Mutating a nanobody against an Actinomadura carrier domain

The target is a carrier domain-containing protein from Actinomadura, possibly a single domain of it.

Target sequence: MKLFRGRDTRGRVLSLLAKSQPGLSASGLRGDQRLQEDLGLDSLSVVAVAVRLHEELGVDLAALAERAPSVVTVDDLVKTVESLTDGAE

Starting nanobody: QVQLQQSGGGLVQAGGSLRLSCAASGRTISIIYMGWFRQAPGKEREFVGGIFGIDGRTTYADSVRGRFTISRDDAKATVYLQMNSLKPEDTAVYYCATVDEDYFRSGFPLEFIWGQGTQVTVSS

A model of the two together, with the target as the first chain:
Amino acid sequence: MKLFRGRDTRGRVLSLLAKSQPGLSASGLRGDQRLQEDLGLDSLSVVAVAVRLHEELGVDLAALAERAPSVVTVDDLVKTVESLTDGAE
Amino acid sequence: QVQLQQSGGGLVQAGGSLRLSCAASGRTISIIYMGWFRQAPGKEREFVGGIFGIDGRTTYADSVRGRFTISRDDAKATVYLQMNSLKPEDTAVYYCATVDEDYFRSGFPLEFIWGQGTQVTVSS
């Protein structure tokens, strides 16, 4: 099966983040914003985002969890997801 | 502090079934999510499936979808992984893991509390 028509990983990650928080929009997110301190993600939101990344983009949750301590900003998350989806065979 | 105690593994022939259990102790009121992961020899640990604490929604890796089912017993603070139609490639150490709502201190707060692991061996 081919990937979705919108193959822009960044745009898809931003859309998932925006859906996780009331009042956020994908167009209003910046790469340097910190997920907890600036966007206010809590534990439930982070888990929900992680599971949706698995469901929609095929990200392995174990791999994401291993990298999670180094993921602070929106750009950190995007780069991490790109790394985990680009390395898949 | 939440602690996870696993049970239910073992040796089974291909096509068989096993049920794994993961019992939480300590503080179990706020288990947000319980996941199952597995690691085969020489491979990285991978996600198998999980269940949300709030609504009971389950998610599965493609490799196990339709064969594995996750359920929970809130009274016992226990999550189960029912594994049917087992294949030799399902052979691995299986881990349960949870995210405790009261424990967020670093980065992207996807920090799991892990069970001790249980061996599942599927012979052909």

The site is mostly helical, spanning target residues Ser43 to Glu55 and Leu61 to Ala68, with Leu35, Gln36, Leu77 and loop residues Asp60, Val71 and Val72. Numbering is sequential along each chain, not an antibody scheme, and mutations are always in the binder. All structures and binding effects here are computed, not measured.

1. Q: Binder Phe52 (CDR2) lies against target Val47, Ala48 and Val51, and Leu110 (CDR3) against target Val46, Val47, Ala50, Leu64 and Ala65. Up, down or flat: how does F52W with L110R affect predicted binding? A: Sharply down, with no reliable pose. Tryptophan may be too bulky, or arginine's charge unwelcome among nonpolar side chains.

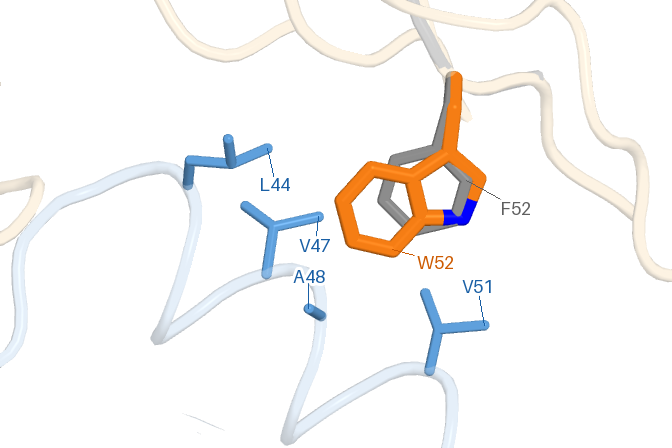
F52W laid onto the earlier pose by target Leu44, Val47, Ala48 and Val51, with the old side chain gray, the new orange and target residues blue. Dashes in these pictures mark polar contacts in a single prediction; the description keeps to bonds found in a majority of the models.

2. Q: In CDR1, Ile32 touches target Ser43 and Leu44, and Tyr33 target Val47 and Val51. Thr59 (CDR2) touches target Val51 and hydrogen-bonds to Glu55, while Pro109 (CDR3) meets target Gln36 and Val46. Do I32T, Y33F, T59I and P109Y make a weaker binder, or not? A: Yes, weaker as predicted, and the pose is uncertain. Isoleucine cannot make threonine's hydrogen bond, but any of the four could be responsible.

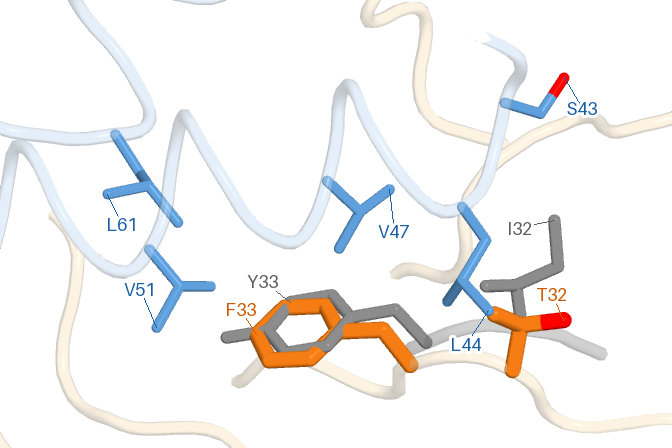
Y33F and I32T by target Ser43, Leu44, Val47, Val51 and Leu61.

3. Q: In CDR3, Gly107 grazes target Gln36, Ala68, Val71 and Val72. Phe108 fills a pocket of target Leu35, Val46, Ala50, Leu64, Ala68, Val71 and Leu77, its backbone hydrogen-bonded to that of Val71. Which direction does binding take with G107L and F108I? A: Steeply downward in the prediction, without a credible pose. Isoleucine probably underfills the pocket, and leucine may crowd its entrance.

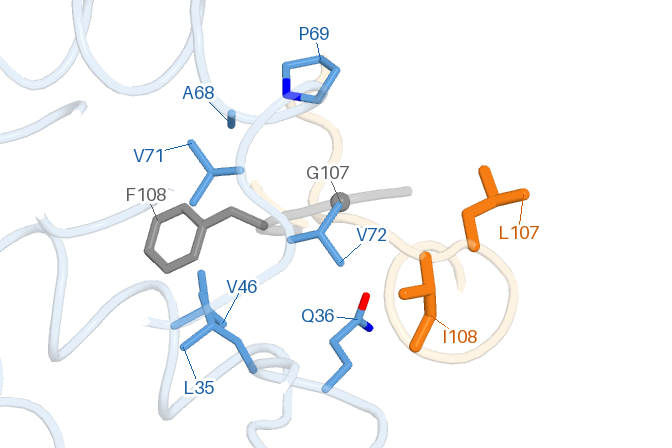
F108I and G107L laid onto the earlier pose by target Leu35, Val46, Ala68 and Val71.

4. Q: Ile54 (CDR2) rests on target Leu44. Is I54N expected to keep, gain or lose binding? A: It is expected to gain, and becomes the best design so far. Asn54 has no lasting target contact and Leu110 loses target Val47, so the contacts do not explain this. A small polar residue may suit an exposed loop position.

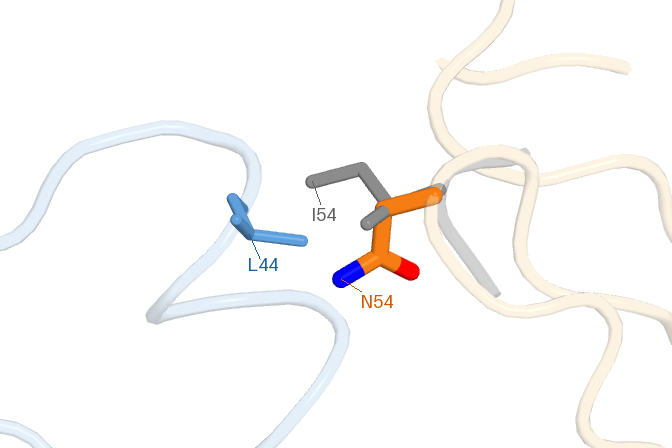
I54N by target Leu44.

5. Q: Phe52 now also reaches target Leu44, and the Phe108 pocket includes target Val49. Ser106 (CDR3) brushes target Gln36, Glu37 and Val71, and the Gly107 backbone hydrogen-bonds to target Gln36. What verdict would you give F52P, S106Y, G107L and F108E? A: Very unfavourable; predicted binding falls and the pose changes. Pro52 meets target Leu61, Tyr106 has no steady partner, the Leu107 backbone bonds to target Arg52, and Glu108 forms a salt bridge with target Lys19. The nonpolar pocket probably rejects a carboxylate.

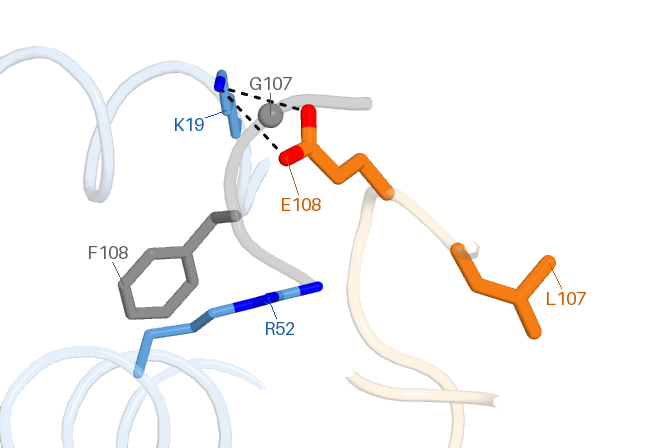
F108E and G107L by target Lys19 and Arg52, with the earlier binder superposed.

6. Q: Tyr33 covers target Val47 and Val51, and Thr59 touches target Val51 and bonds to Glu55. Would Y33R with T59F count as affinity-maturing? A: No, predicted affinity erodes badly and no pose is trustworthy. Arginine likely suits the valines poorly, and phenylalanine swaps a hydrogen-bonding group for bulk.

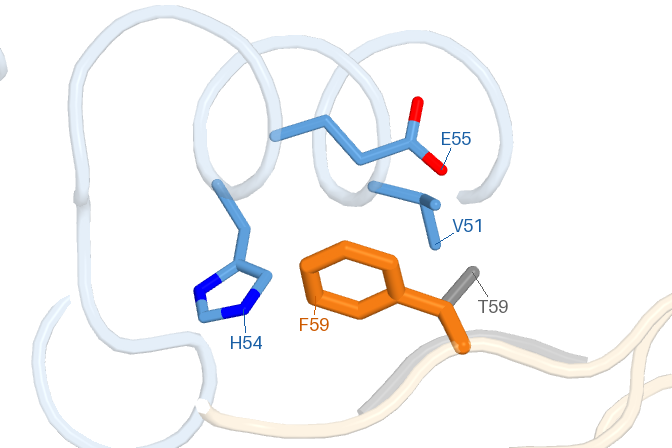
T59F laid onto the earlier pose by target Val51, His54 and Glu55.

7. Q: Arg105 (CDR3) leans on target Pro69. Is predicted binding up, down or flat with R105Y? A: Flat, and the mutation is not kept. Tyr105 also leans on Pro69, and Leu110 regains target Val47. The positive charge seems dispensable.

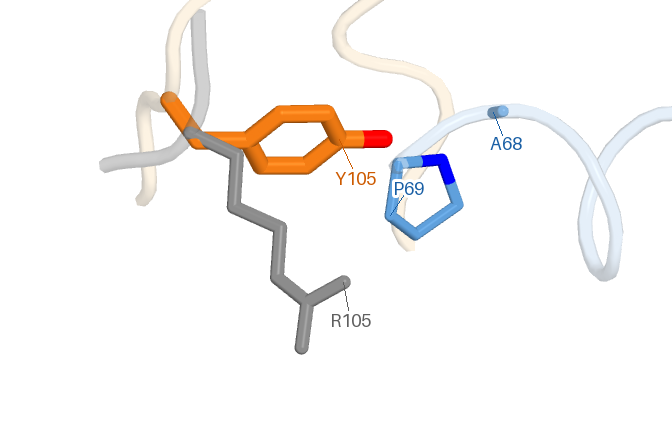
R105Y by target Ala68 and Pro69.

8. Q: Tyr33 and Phe52 share target Val47 and Val51, Gly107 bonds to target Gln36, and Phe108 occupies the pocket. Do Y33M, F52D, G107T and F108Y weaken the binder, or not? A: Yes, it is predicted to be far weaker, with no dependable pose. Aspartate on a nonpolar patch and a hydroxyl in the pocket are both plausible causes.

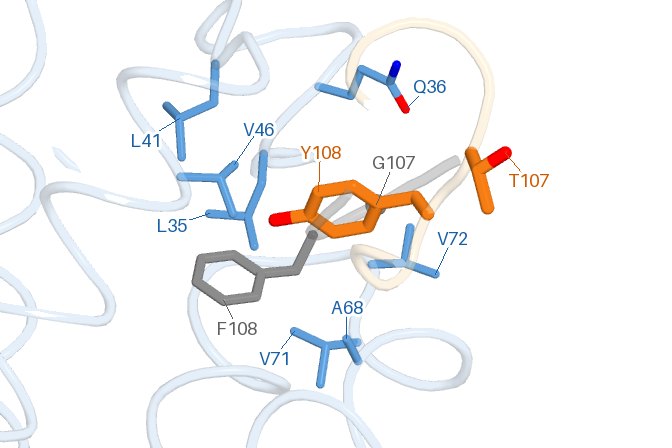
F108Y and G107T laid onto the earlier pose by target Leu35, Gln36, Val46 and Val71.

9. Q: Beside Phe108 in its pocket, Leu110 contacts target Val46, Leu64 and Ala65. In which direction do F108V and L110I move binding? A: Far downward, as modelled. Val108 only skims target Gln36 and Ile110 keeps just target Val46. Gly107 loses its hydrogen bond and Pro109 leaves target Val46. These shorter, beta-branched side chains probably cannot seat the loop.

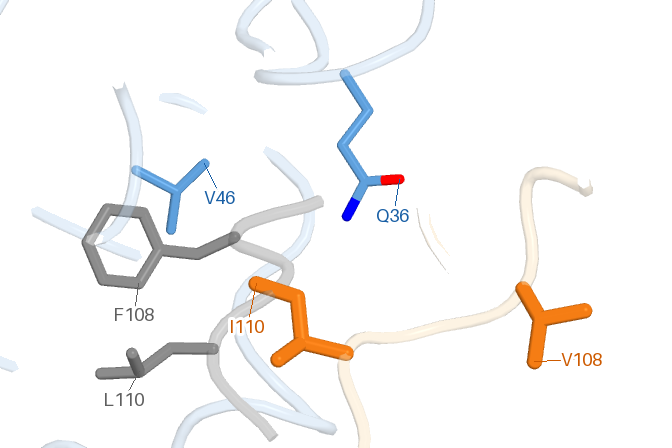
F108V and L110I by target Gln36 and Val46, with the earlier binder superposed.

10. Q: Arg105 still rests on target Pro69. Should R105N keep, gain or lose binding? A: It is predicted to keep it, and is not adopted. Asn105 hardly reaches Pro69, so this contact likely contributes little.

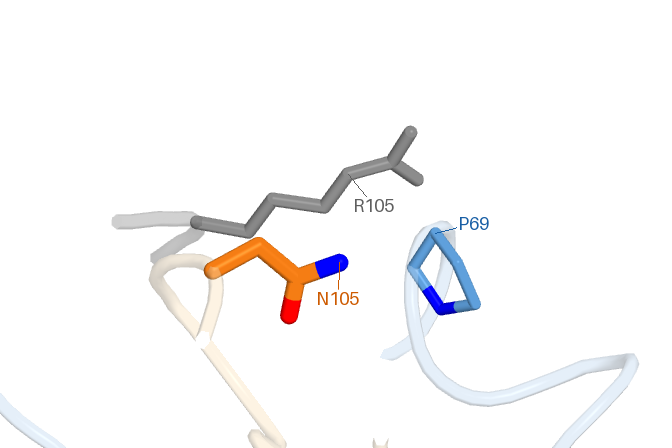
R105N by target Pro69.

11. Q: Tyr33 sits on target Val47 and Val51, and Leu110 on target Val46, Leu64 and Ala65. What is the verdict on Y33L with L110R? A: Strongly unfavourable; computed binding drops and no convincing pose emerges. L110R recurs from round 1, casting suspicion on a charge there, though losing the ring at 33 may also matter.

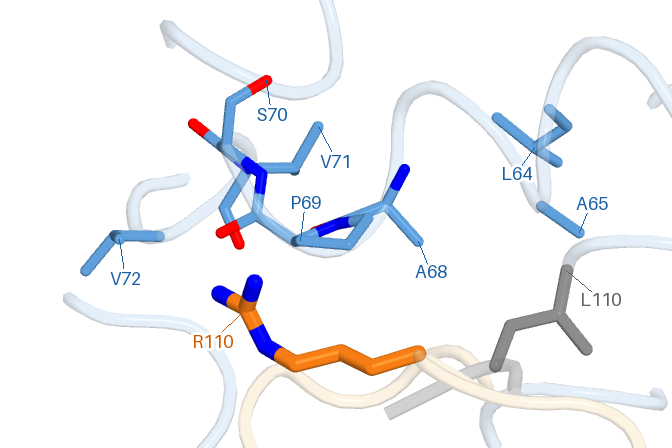
L110R laid onto the earlier pose by target Leu64, Ala65, Ala68 and Val71.

12. Q: Thr59 bonds to target Glu55, and Phe108 fills the pocket over target Leu35 and Leu77. Would T59R with F108M mature affinity? A: No, predicted affinity falls heavily and the pose is unresolved. Arginine could in principle pair with Glu55 but may be too long, and flexible methionine may fill the pocket less well than a ring.

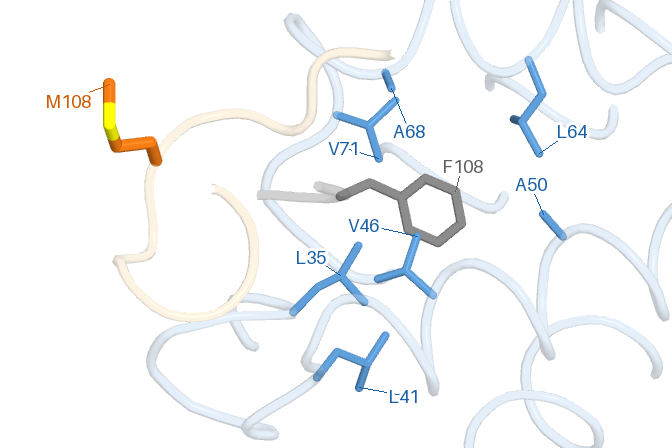
F108M laid onto the earlier pose by target Leu35, Val46, Ala50, Leu64 and Val71.

13. Q: Ile32 now contacts target Ser43, and Pro109 target Val46. Up, down or flat for I32V with P109G? A: Up in the prediction, and both carry forward in the best design so far. Val32 reaches target Ser43 and Leu44, while Gly109 just brushes target Gln36 and Val46. Phe108 adds a backbone hydrogen bond with target Ala68 and Arg105 bonds to target Ser43, though binder Glu46 nears the like-charged target Asp60. Glycine may let CDR3 settle, but neither mutation is tested alone.

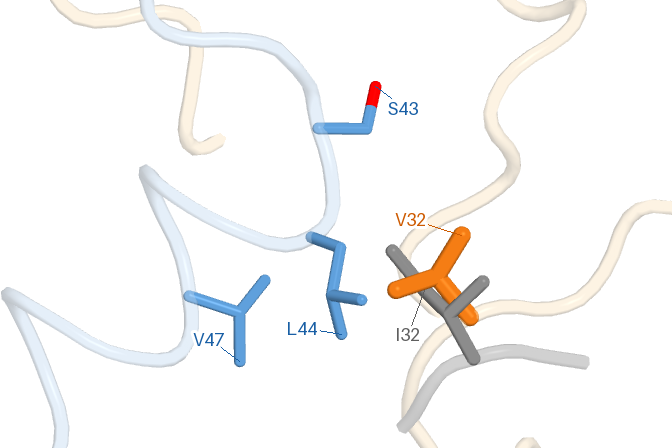
I32V by target Ser43, Leu44 and Val47.

14. Q: In CDR2, Phe52 covers target Leu44, Val47, Ala48 and Val51. Asn54 grazes target Leu44, Arg57 grazes target Val51 and Glu55, and Thr59 lies against that same pair. Do F52L, N54Q, R57P and T59V give a weaker binder, or not? A: Yes, much weaker by prediction. Leu52 keeps only target Ala48, Gln54 and Pro57 lack steady partners, and Val59 retains threonine's contacts. Binder Arg45 leaves target Ala62, Arg105 loses its bond, and binder Glu46 parts from target Asp60. Reduced coverage at 52 is a likely contributor.

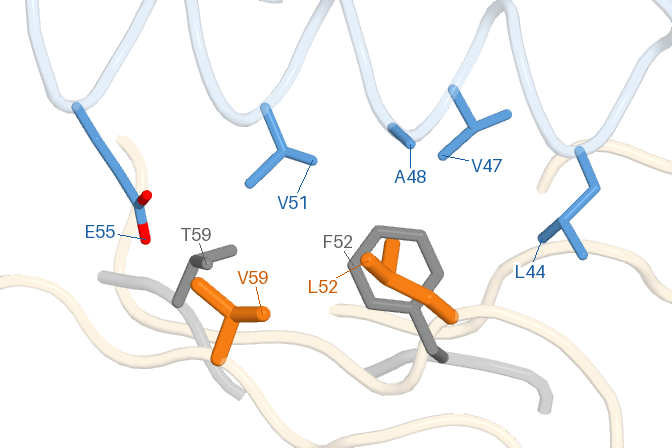
F52L and T59V by target Leu44, Val47, Ala48, Val51 and Glu55.

15. Q: Tyr33 lies on target Val47 and Val51, and Ser106 skims target Ala68 and Pro69. Gly53 (CDR2) and Glu111 (CDR3) have no steady partners. Which way do Y33F, G53A, S106R and E111Y send binding? A: Upward, as computed, and all four join the best design so far. Phe33 adds target Leu61, Arg106 brushes target Gln36, and Ala53 and Tyr111 remain unengaged. Thr59 regains its bond to target Glu55, binder Glu46 leaves target Asp60, and Arg105 loses its bond to target Ser43. Dropping the hydroxyl at 33 may suit this nonpolar patch, but Y33F also appears in the weaker round 2 variant, so credit is uncertain.

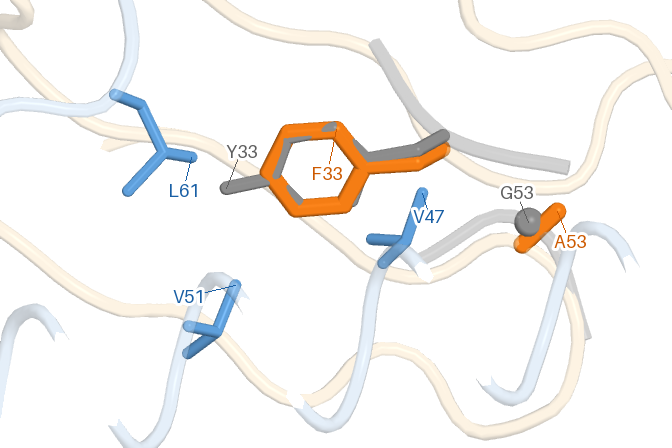
Y33F and G53A by target Val47, Val51 and Leu61.

16. Q: Asn54 grazes target Leu44, Arg57 forms a salt bridge with target Glu55, Phe108 fills the pocket, and Leu110 covers target Val46, Val47, Ala50, Leu64 and Ala65. Are N54Y, R57K, F108E and L110V expected to keep, gain or lose binding? A: They are expected to lose a great deal, in a different pose. Tyr54 has no steady partner, Lys57 meets target His54, Glu108 skims target Lys19 and Pro22, and Val110 lands on target Ser20, Ser45 and Ala48. As in round 5, a charge at 108 probably helps dislodge CDR3.

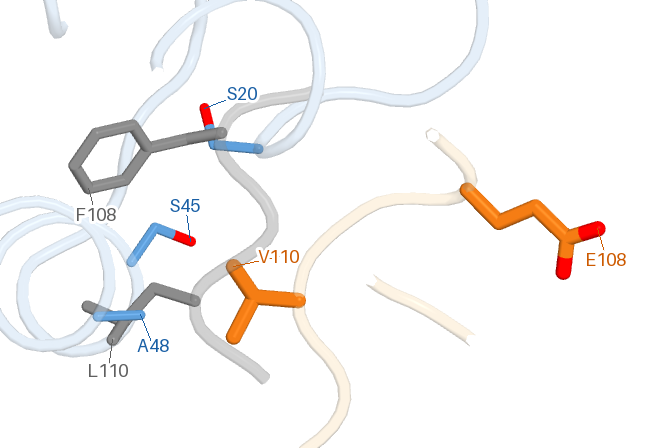
F108E and L110V by target Ser20, Ser45 and Ala48, with the earlier binder superposed.

The best design overall comes from round 15 and carries I32V, Y33F, G53A, I54N, S106R, P109G and E111Y. It is predicted to bind far better than the start, with a confidently modelled interface.

Final nanobody: QVQLQQSGGGLVQAGGSLRLSCAASGRTISIVFMGWFRQAPGKEREFVGGIFANDGRTTYADSVRGRFTISRDDAKATVYLQMNSLKPEDTAVYYCATVDEDYFRRGFGLYFIWGQGTQVTVSS

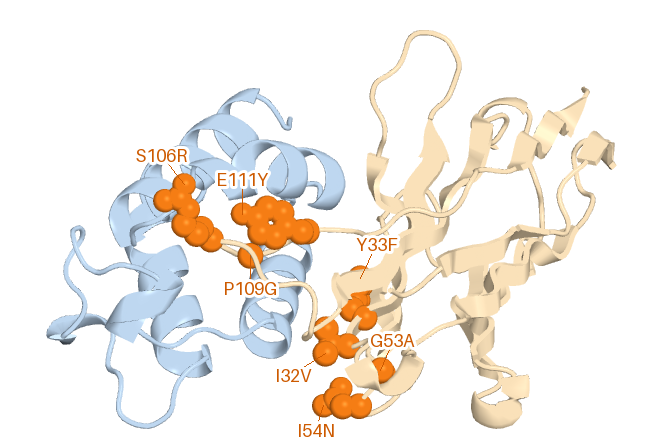
The final complex, with the target pale blue, the binder pale orange and side chains that differ from the start as orange spheres.

The predictions favor a largely nonpolar binding face. Binder Phe108 fills the pocket and pairs its backbone with target Val71, with Leu110 alongside, while Phe52 and an aromatic residue at 33 cover target Val47 and Val51. Every variant replacing Phe52, Phe108 or Leu110 fares far worse, although none changes one of them alone. Binder Phe37, Phe47 and Phe112, never mutated, extend the face over target His54, Leu61, Ala62 and Ala65.

At the edge, the predictions favor Arg57 and Thr59 as partners for target Glu55, asparagine over isoleucine at 54, and valine at 32 together with glycine at 109, while position 105 is tolerant. They argue against charges at 33, 52, 108 or 110, smaller side chains at 52 or 108, and a side chain in place of Gly107.